The target was p53 and DNA damage-regulated protein 1.

Target sequence: MDAVVEHLTEVEEAAEDVLTTKQQIVDLDSKRNKNREALNALKTEMADSEKVKVCFGNMFIKFPKSTTREMIEKDQEQLEKEINDLHKELKAKVNHLNEMQGNPELRGYNLSPLSTGEIKAMNSIFKI

Starting nanobody binder (both chains numbered sequentially): QVQLQESGGGLVQAGGSLRLSCAASGRPLRNYTRGWYRQAPGKERELVATINKDGVTNYADSVRGRFTIARDNAKNTVYLQMNSLNPEDTAVYYCNAERKLLGGLLNIDYWGQGTQVTVSS

Structure prediction before any mutation:
């Protein structure tokens, strides 16, 4: 009994780590989409001679369209790198979760691999 | 090259009505929040009314129930119907078009030149 509870706790922690990484990717992808919208708006809705108001703290500063575009493009490059790195992390975390569910030392308890959704449901029950 | 042009201002008796128009040229502004602001002599410019891309309106308390904002995207035009005017409504009225990007970190806006509204007692 204690070994089964301990195993389920470790599986739950690994599954939560997977879900956290997935959420980080979703959040960064949302920012990447907002940047794409902003770049499209600058391209199609402003003449090259116009300036964009950019918020810094509680104030707006006008920047040239070209400078603002370049700032967003650099942020897009960084986001792409971060998203790619998180995808690599996610793959490793999913592999780790799968290995924990296949641990031979726990086969004697007839434990079957749980889906991420099943682990999340058990986490809600245990309130860990 | 977006330009906003107000029209419909003028002199009107208290209790009267005026309809302001703001036509945009250059390109369609259907994704912009359109609005009206006013500035009386010696006072700061204040919000009168806005209408967003989904048709949701917002009004200053001082004009609620008397003024109605509407937009016609096919004509790239926004209107302000002003009823039950009083001398306190005397001001230069400016139209505005605004688009916030990146959650408000970037702002693209355009302003008209303004149209005088004078309400005589």
């Amino acid at each position: 009994m204690d070994a089964v509870v301990e195993h389920l706790t470790e599986v739950e922690e690994a599954a939560e780590d997977v879900l956290t990484t997935k959420q980080q990717i979703v959040d960064l992808d949302s920012k990447r989409n907002k940047n794409r919208e902003a770049l499209n708006a600058l391209k199609t809705e402003m003449a090259d001679s116009e300036k964009v108001k950019v918020c810094f703290g509680n104030m707006f500063i006008k920047f040239p369209k070209s400078t603002t575009r370049e700032m967003i493009e650099k942020d897009q490059e960084q986001l792409e790198k971060e998203i790619n790195d998180l995808h690599k992390e996610l793959k490793a975390k999913v592999n780790h979760l799968n290995e924990m569910q296949g641990n031979p030392e726990l086969r004697g308890y007839n434990l079957s691999p749980l889906s991420t959704g099943e682990i999340k449901a058990m986490n809600s029950i245990f309130k860990i | 090259q977006v330009q906003l042009q107000e029209s419909g201002g003028g002199l009107v008796q208290a209790g009267g009505s005026l309809r302001l128009s703001c036509a945009a040229s250059g390109r369609p502004l259907r994704n912009y929040t359109r609005g009206w602001y006013r500035q009386a002599p010696g006072k700061e410019r204040e919000l009168v009314a806005t209408i967003n891309k989904d048709g949701v309106t917002n009004y200053a308390d001082s004009v609620r129930g008397r003024f109605t904002i509407a937009r016609d995207n096919a004509k790239n035009t926004v209107y302000l119907q002003m009823n039950s005017l009083n001398p306190e409504d005397t001001a230069v009225y400016y139209c505005n078009a605004e688009r916030k990007l990146l959650g408000g970190l970037l702002n693209i806006d355009y302003w008209g030149q303004g149209t005088q509204v004078t309400v005589s007692s």

All structures and binding effects described here were computed, and none was measured.

## Mutant 1

The combination of Y32H, E98N, N107L and D109E was predicted to be a better binder and became the running best. In CDR3, L107 kept the backbone hydrogen bond that N107 had made to target K53, and added packing against target K53 and F60. E109 retained the salt bridge to target K53, and position 98 had no steady contact before or after. In CDR1, H32 only grazed target E45, to which Y32 had been hydrogen-bonded, but binder N31 gained a hydrogen bond there and binder R27 began packing on target M46. A leucine suits the aromatic ring of F60 and the aliphatic stem of K53, a plausible source of the gain, although no mutation was isolated.

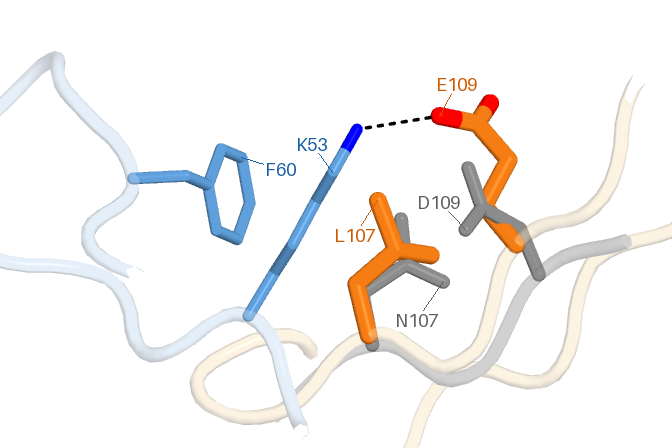
N107L and D109E beside target K53 and F60, with old side chains in gray, new ones in orange and target residues in blue. Only one of the repeated predictions is pictured each time, with dashes for its possible hydrogen bonds; only those that persist from model to model count as bonds in the text.

## Mutant 2

R99N, L101Y and L106F, all in CDR3, were together expected to make the binder less potent than the running best. R99 had formed salt bridges with target E37 and E45, whereas the short, neutral N99 made no steady contact. Y101 kept the packing on target E37, A38 and A41 and added a hydrogen bond to E45. F106 still lay against target V52 and V54 but exchanged T68 for A38, L42 and I72. Among other shifts, binder Y110 lost its hydrogen bond to target E50. Removing a positive charge from an acidic patch may have outweighed the new contacts.

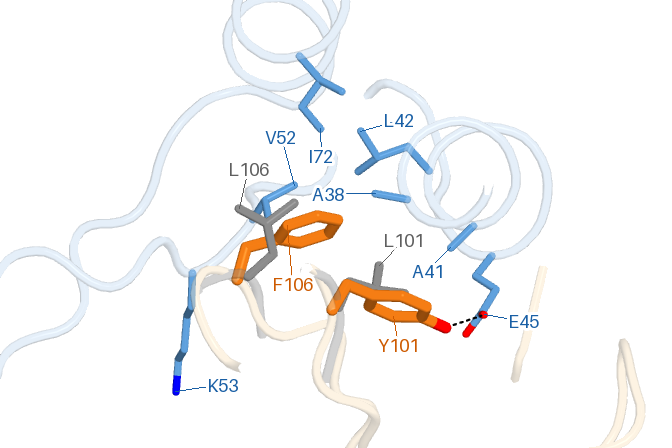
L106F and L101Y with target A38, A41, L42, E45, V52 and I72.

## Mutant 3

Taken alone, K53R in the binder's CDR2 was predicted to bind about as tightly as the running best. The lysine had no steady target contact, and the arginine only brushed target E37. Binder R27 gained a hydrogen bond to the backbone of target T44, without evident benefit. The mutation was not kept.

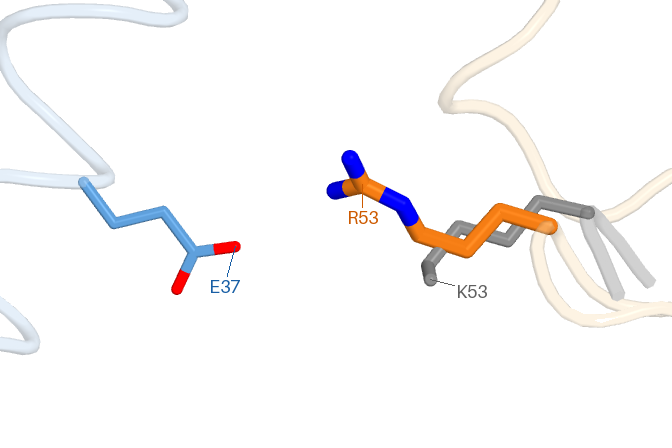
Binder mutation K53R near target E37.

## Mutant 4

H32D, L106V, I108R and Y110F together lowered the predicted affinity sharply. The complex could not be modelled with confidence, so the new contacts were unknown. Previously, L106 had packed on target V52, V54 and T68, I108 on M46, and Y110 had hydrogen-bonded to E50. The mutations shortened a hydrophobic side chain, replaced another with a charge, removed the tyrosine hydroxyl and put an acid near target E45. Any of these could have contributed.

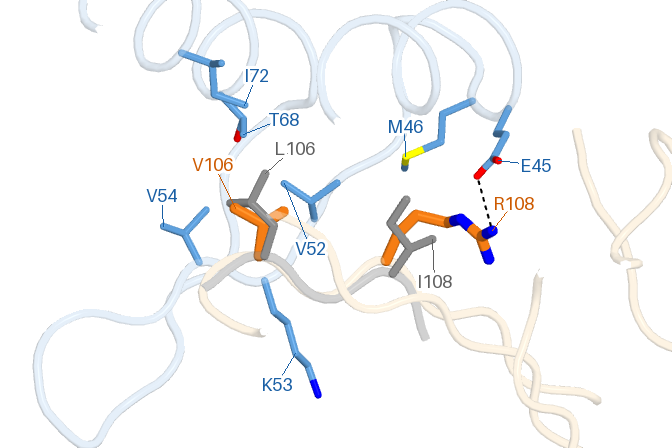
L106V and I108R with target M46, V52, V54 and T68.

## Mutant 5

With R27N, L105R and E109D, predicted binding improved, and this mutant became the running best. In CDR1, R27 had packed on target E45 and M46; N27 packed on E45 and hydrogen-bonded to its backbone. R105 preserved the backbone hydrogen bond to target C55, and D109 restored the starting residue while keeping the salt bridge to target K53. These modest contact changes did not clearly explain the gain or assign it to one mutation.

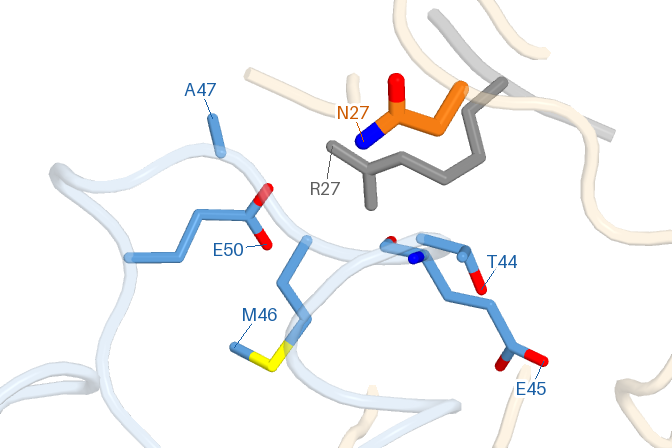
R27N with target T44, E45 and M46.

## Mutant 6

The mutant carrying R105K, L106F and L107F, modelled with the target, seemed no different as a binder and was not kept. K105 retained the backbone pairing with target C55, gained a further hydrogen bond to that backbone and packed on V54 and C55. F106 added target I72 to the leucine's contacts, while F107 reproduced those of L107. Binder I108 reached target V52, but binder R99 and L101 lost packing on target E45 and E37, respectively. Gains and losses may have cancelled.

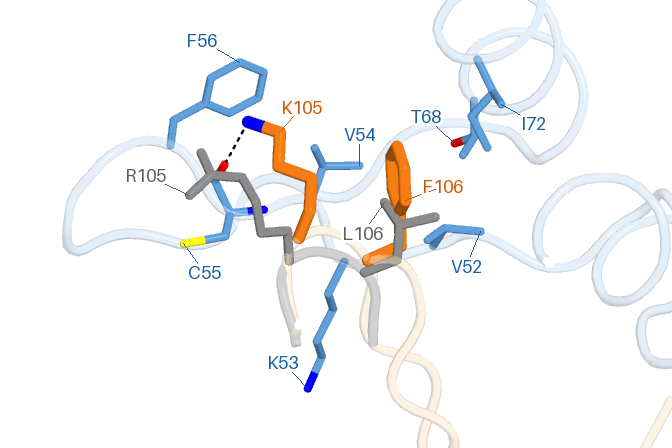
L106F and R105K with target V52, V54, C55, T68 and I72.

## Mutant 7

L106F on its own gave a better predicted binder and became the running best. The phenylalanine kept the contacts with target V52, V54 and T68 and extended to I72, suggesting that the larger ring better filled the mostly hydrophobic space between the target's strand and helix. Binder R105 also gained a salt bridge to target D75, and binder I108 packed on target V52. As in mutant 6, R99 and L101 lost some packing. Because L106F helped alone, its companion mutations in mutants 2 and 6 had probably offset its benefit.

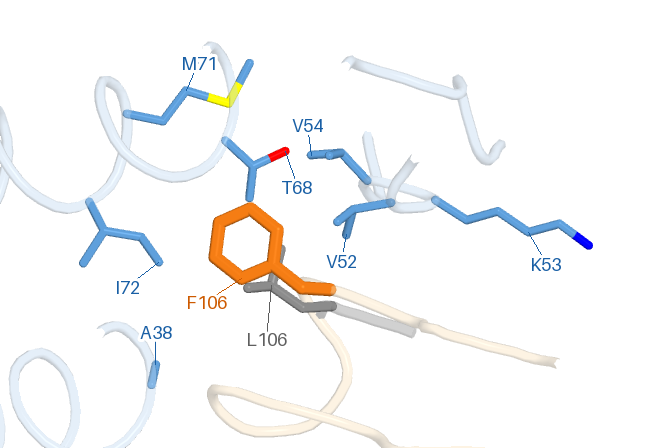
L106F among target V52, V54, T68 and I72.

## Mutant 8

R105Y, L107Y and D109Y were expected to leave the binder far less potent than the running best. No reliable binding arrangement emerged. The tyrosines removed the charges that had paired with target D75 and K53, and put a larger, more polar group where L107 had met target F60. Lost charge pairing and crowding were both plausible causes.

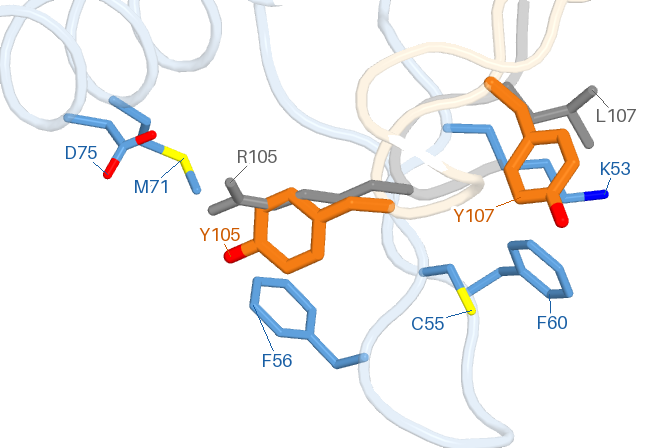
L107Y and R105Y with target K53, C55, F60 and D75.

## Mutant 9

By itself, L102V in CDR3 was predicted to bind about as tightly as the running best and was not kept. L102 had packed on target K34, A38 and I72, whereas the shorter valine reached only K34. The contacts with A38 and I72 therefore appeared to contribute little.

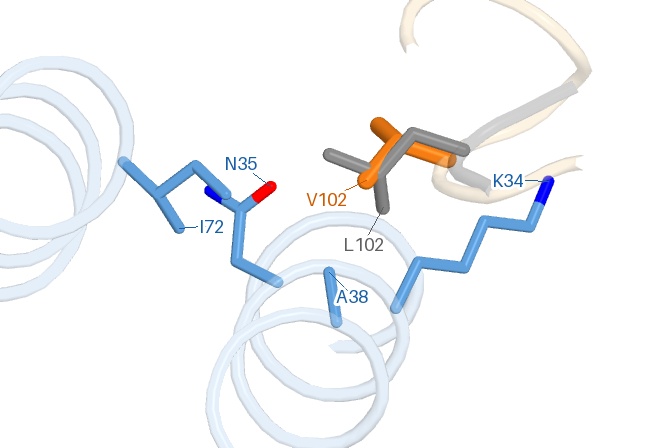
L102V with target K34, A38 and I72.

## Mutant 10

N27R, R34M, R105L and D109E together caused a large drop in predicted affinity. L105 kept the backbone hydrogen bond to target C55 and packed on it, but could not form the salt bridge to D75. R27 kept the E45 contacts and added target T44 and M46, E109 still paired with target K53, and binder position 34 in CDR1 had no steady contact with either side chain. The lost salt bridge was the clearest defect, but the contacts did not account for the size of the drop.

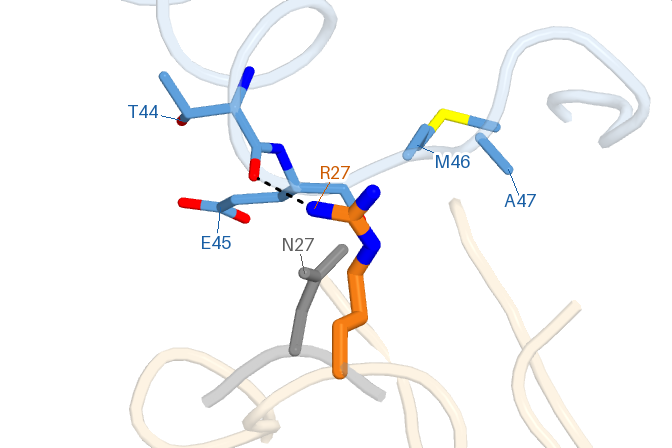
N27R with target T44, E45, M46 and A47.

## Mutant 11

With F106D, L107Q and Y110W, predicted binding deteriorated severely, and the binder could not be placed confidently on the target. F106 had lain against target V52, V54, T68 and I72, and L107 against K53 and F60. Burying an acid and an amide on these largely nonpolar surfaces would probably be costly. W110 also lacked the hydroxyl with which Y110 could bond to target E50.

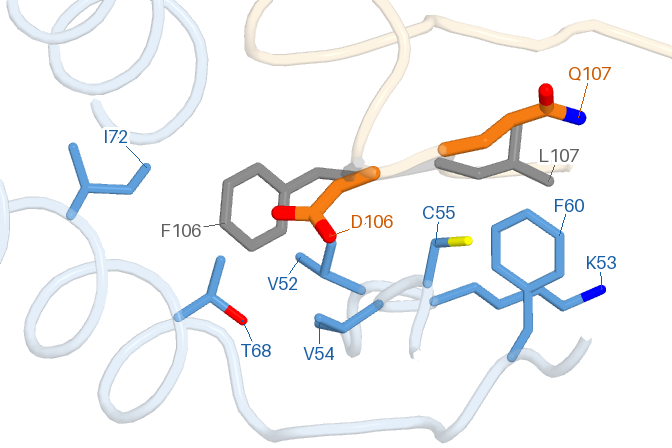
F106D and L107Q laid onto the earlier design's pose, with target V52, K53, V54, F60, T68 and I72.

## Mutant 12

The single mutant R105L appeared in the model to be a weaker binder. The backbone hydrogen bond to target C55 survived, the leucine packed on C55, and binder F106 gained contact with target M71. These additions evidently did not make up for the lost salt bridge to target D75. The result supported a role for arginine here and suggested that R105L had caused part of the drop in mutant 10.

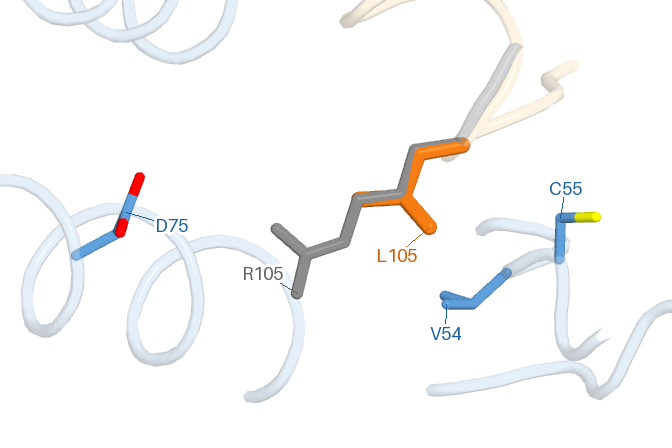
R105L with target V54, C55 and D75.

## Mutant 13

Binder K53R, now made in the current running best, was again predicted to be a neutral change and was not kept. Neither lysine nor arginine contacted the target steadily, consistent with this CDR2 position lying outside the main interface.

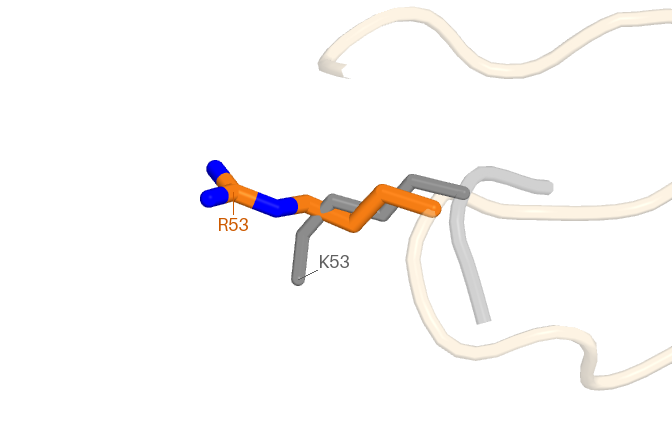
Binder mutation K53R, with no target residue close enough to be drawn.

## Mutant 14

N27R, R34M, R105L and F106L were expected to render the binder less potent than the running best. L105 lost the salt bridge to target D75, L106 no longer reached target I72, and binder I108 lost contact with target V52. M34 made no steady contact. R27 added target T44 and M46, and binder R99 and L101 regained contacts with target E37, apparently without compensating. The decline agreed with the single mutants at 105 and 106, although the contacts did not explain why it was smaller than in mutant 10.

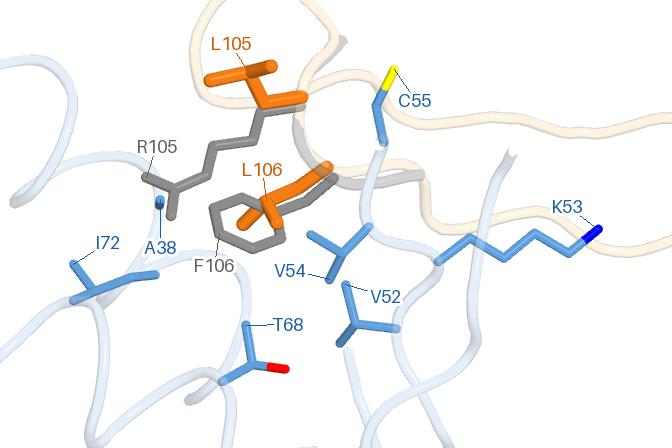
F106L and R105L with target V52, V54, C55, T68 and I72.

## Mutant 15

Taken together, binder mutations K53R, F106L and I108L were predicted to bind less tightly than the running best. R53 stayed clear of the target, and L108 packed on target M46 and V52 as I108 had. L106 lost target I72, and binder R105, although unchanged, lost its salt bridge to D75; binder R99 and L101 regained target E37. This largely reversed the changes in mutant 7, making F106L the likeliest cause and suggesting that F106 helped position R105.

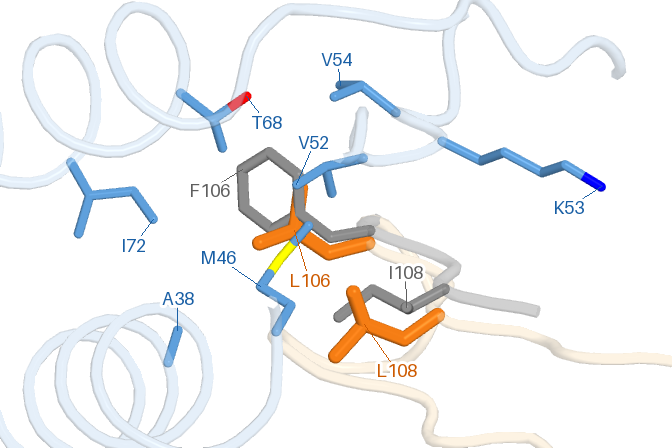
F106L and I108L with target M46, V52, V54, T68 and I72.

## Mutant 16

Binder mutations N27L, N31K, L102T and R105W greatly lowered the predicted affinity. L27 still packed on target E45 but lost the hydrogen bond to its backbone, and binder K31 lacked even the slight E45 contact of N31. T102 reached only target K34. W105 kept the backbone bond to target C55 but not the salt bridge to D75. Binder I108 and Y110 also lost packing on target V52 and E50, respectively. The decline probably reflected these accumulated losses.

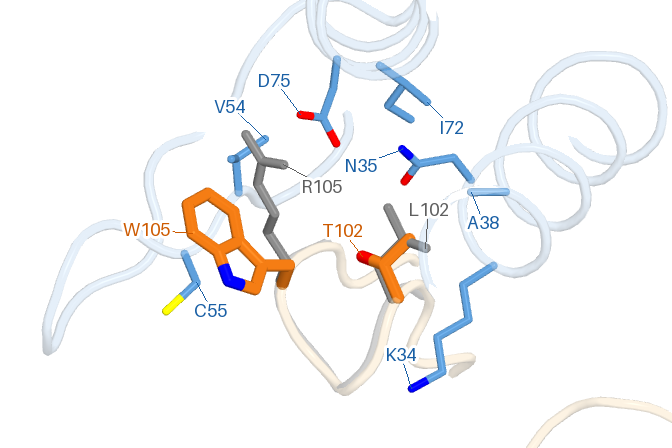
R105W and L102T with target K34, A38, C55, I72 and D75.

## Mutant 17

With N31S, R99P, L101P and G104S, predicted binding deteriorated markedly, and no dependable model of the complex was obtained. The prolines replaced R99, which had paired with target E45, and L101, which had packed on target A38, A41 and L42. N31 had only grazed target E45, and G104 had only grazed C55 and F60. Adding prolines and removing a flexible glycine may also have distorted CDR3.

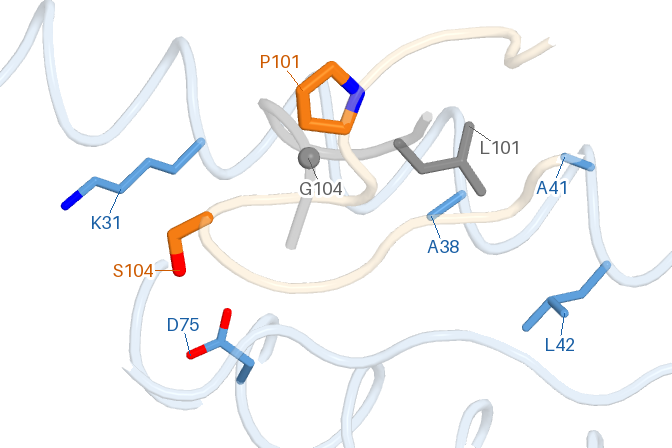
L101P and G104S with target A38, A41, L42 and D75.

## The best design and what the target favored

Mutant 7 was the best design overall, carrying R27N, Y32H, E98N, L105R, L106F and N107L relative to the start. It was predicted to bind far better than the starting design, with moderate confidence in the modelled interface.

Final sequence: QVQLQESGGGLVQAGGSLRLSCAASGNPLRNHTRGWYRQAPGKERELVATINKDGVTNYADSVRGRFTIARDNAKNTVYLQMNSLNPEDTAVYYCNANRKLLGGRFLIDYWGQGTQVTVSS

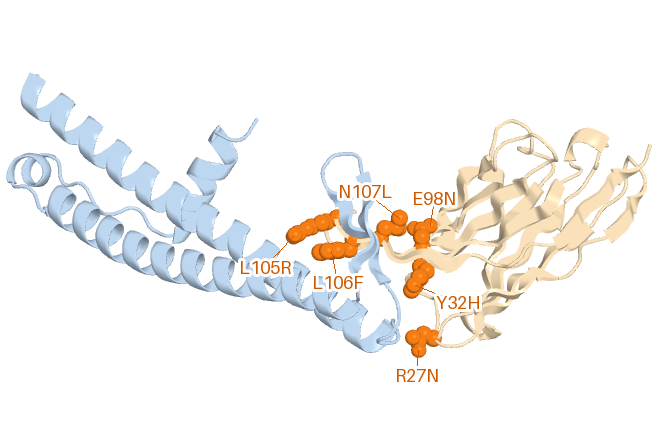
The final complex, with the target in pale blue, the binder in pale orange and side chains that differ from the start as orange spheres.

The predictions favored an interface carried by CDR3, with the backbone of binder residues 105 and 107 paired to the target strand at C55 and K53. The best-supported side chains, each tested alone against leucine, were phenylalanine at 106, packed against target V52, V54, T68 and I72, and arginine at 105, paired with target D75. Hydrophobic binder residues surrounded them: L107 on target K53 and F60, I108 on M46 and V52, and L101 on A38, A41 and L42.

Polar contacts completed the modelled site, although their contributions were not isolated. These were binder R99 with target E45, an acid at 109 with target K53, Y110 with target E50, and N27 with the backbone of target E45. Binder position 102 tolerated valine, and binder position 53 accepted either lysine or arginine.

The predictions disfavored an uncharged residue at 105 and a smaller one at 106. On the less direct evidence of combined mutations, they also argued against charged or amide side chains at 106 to 108, loss of the charge at 99 or 109, and prolines within CDR3.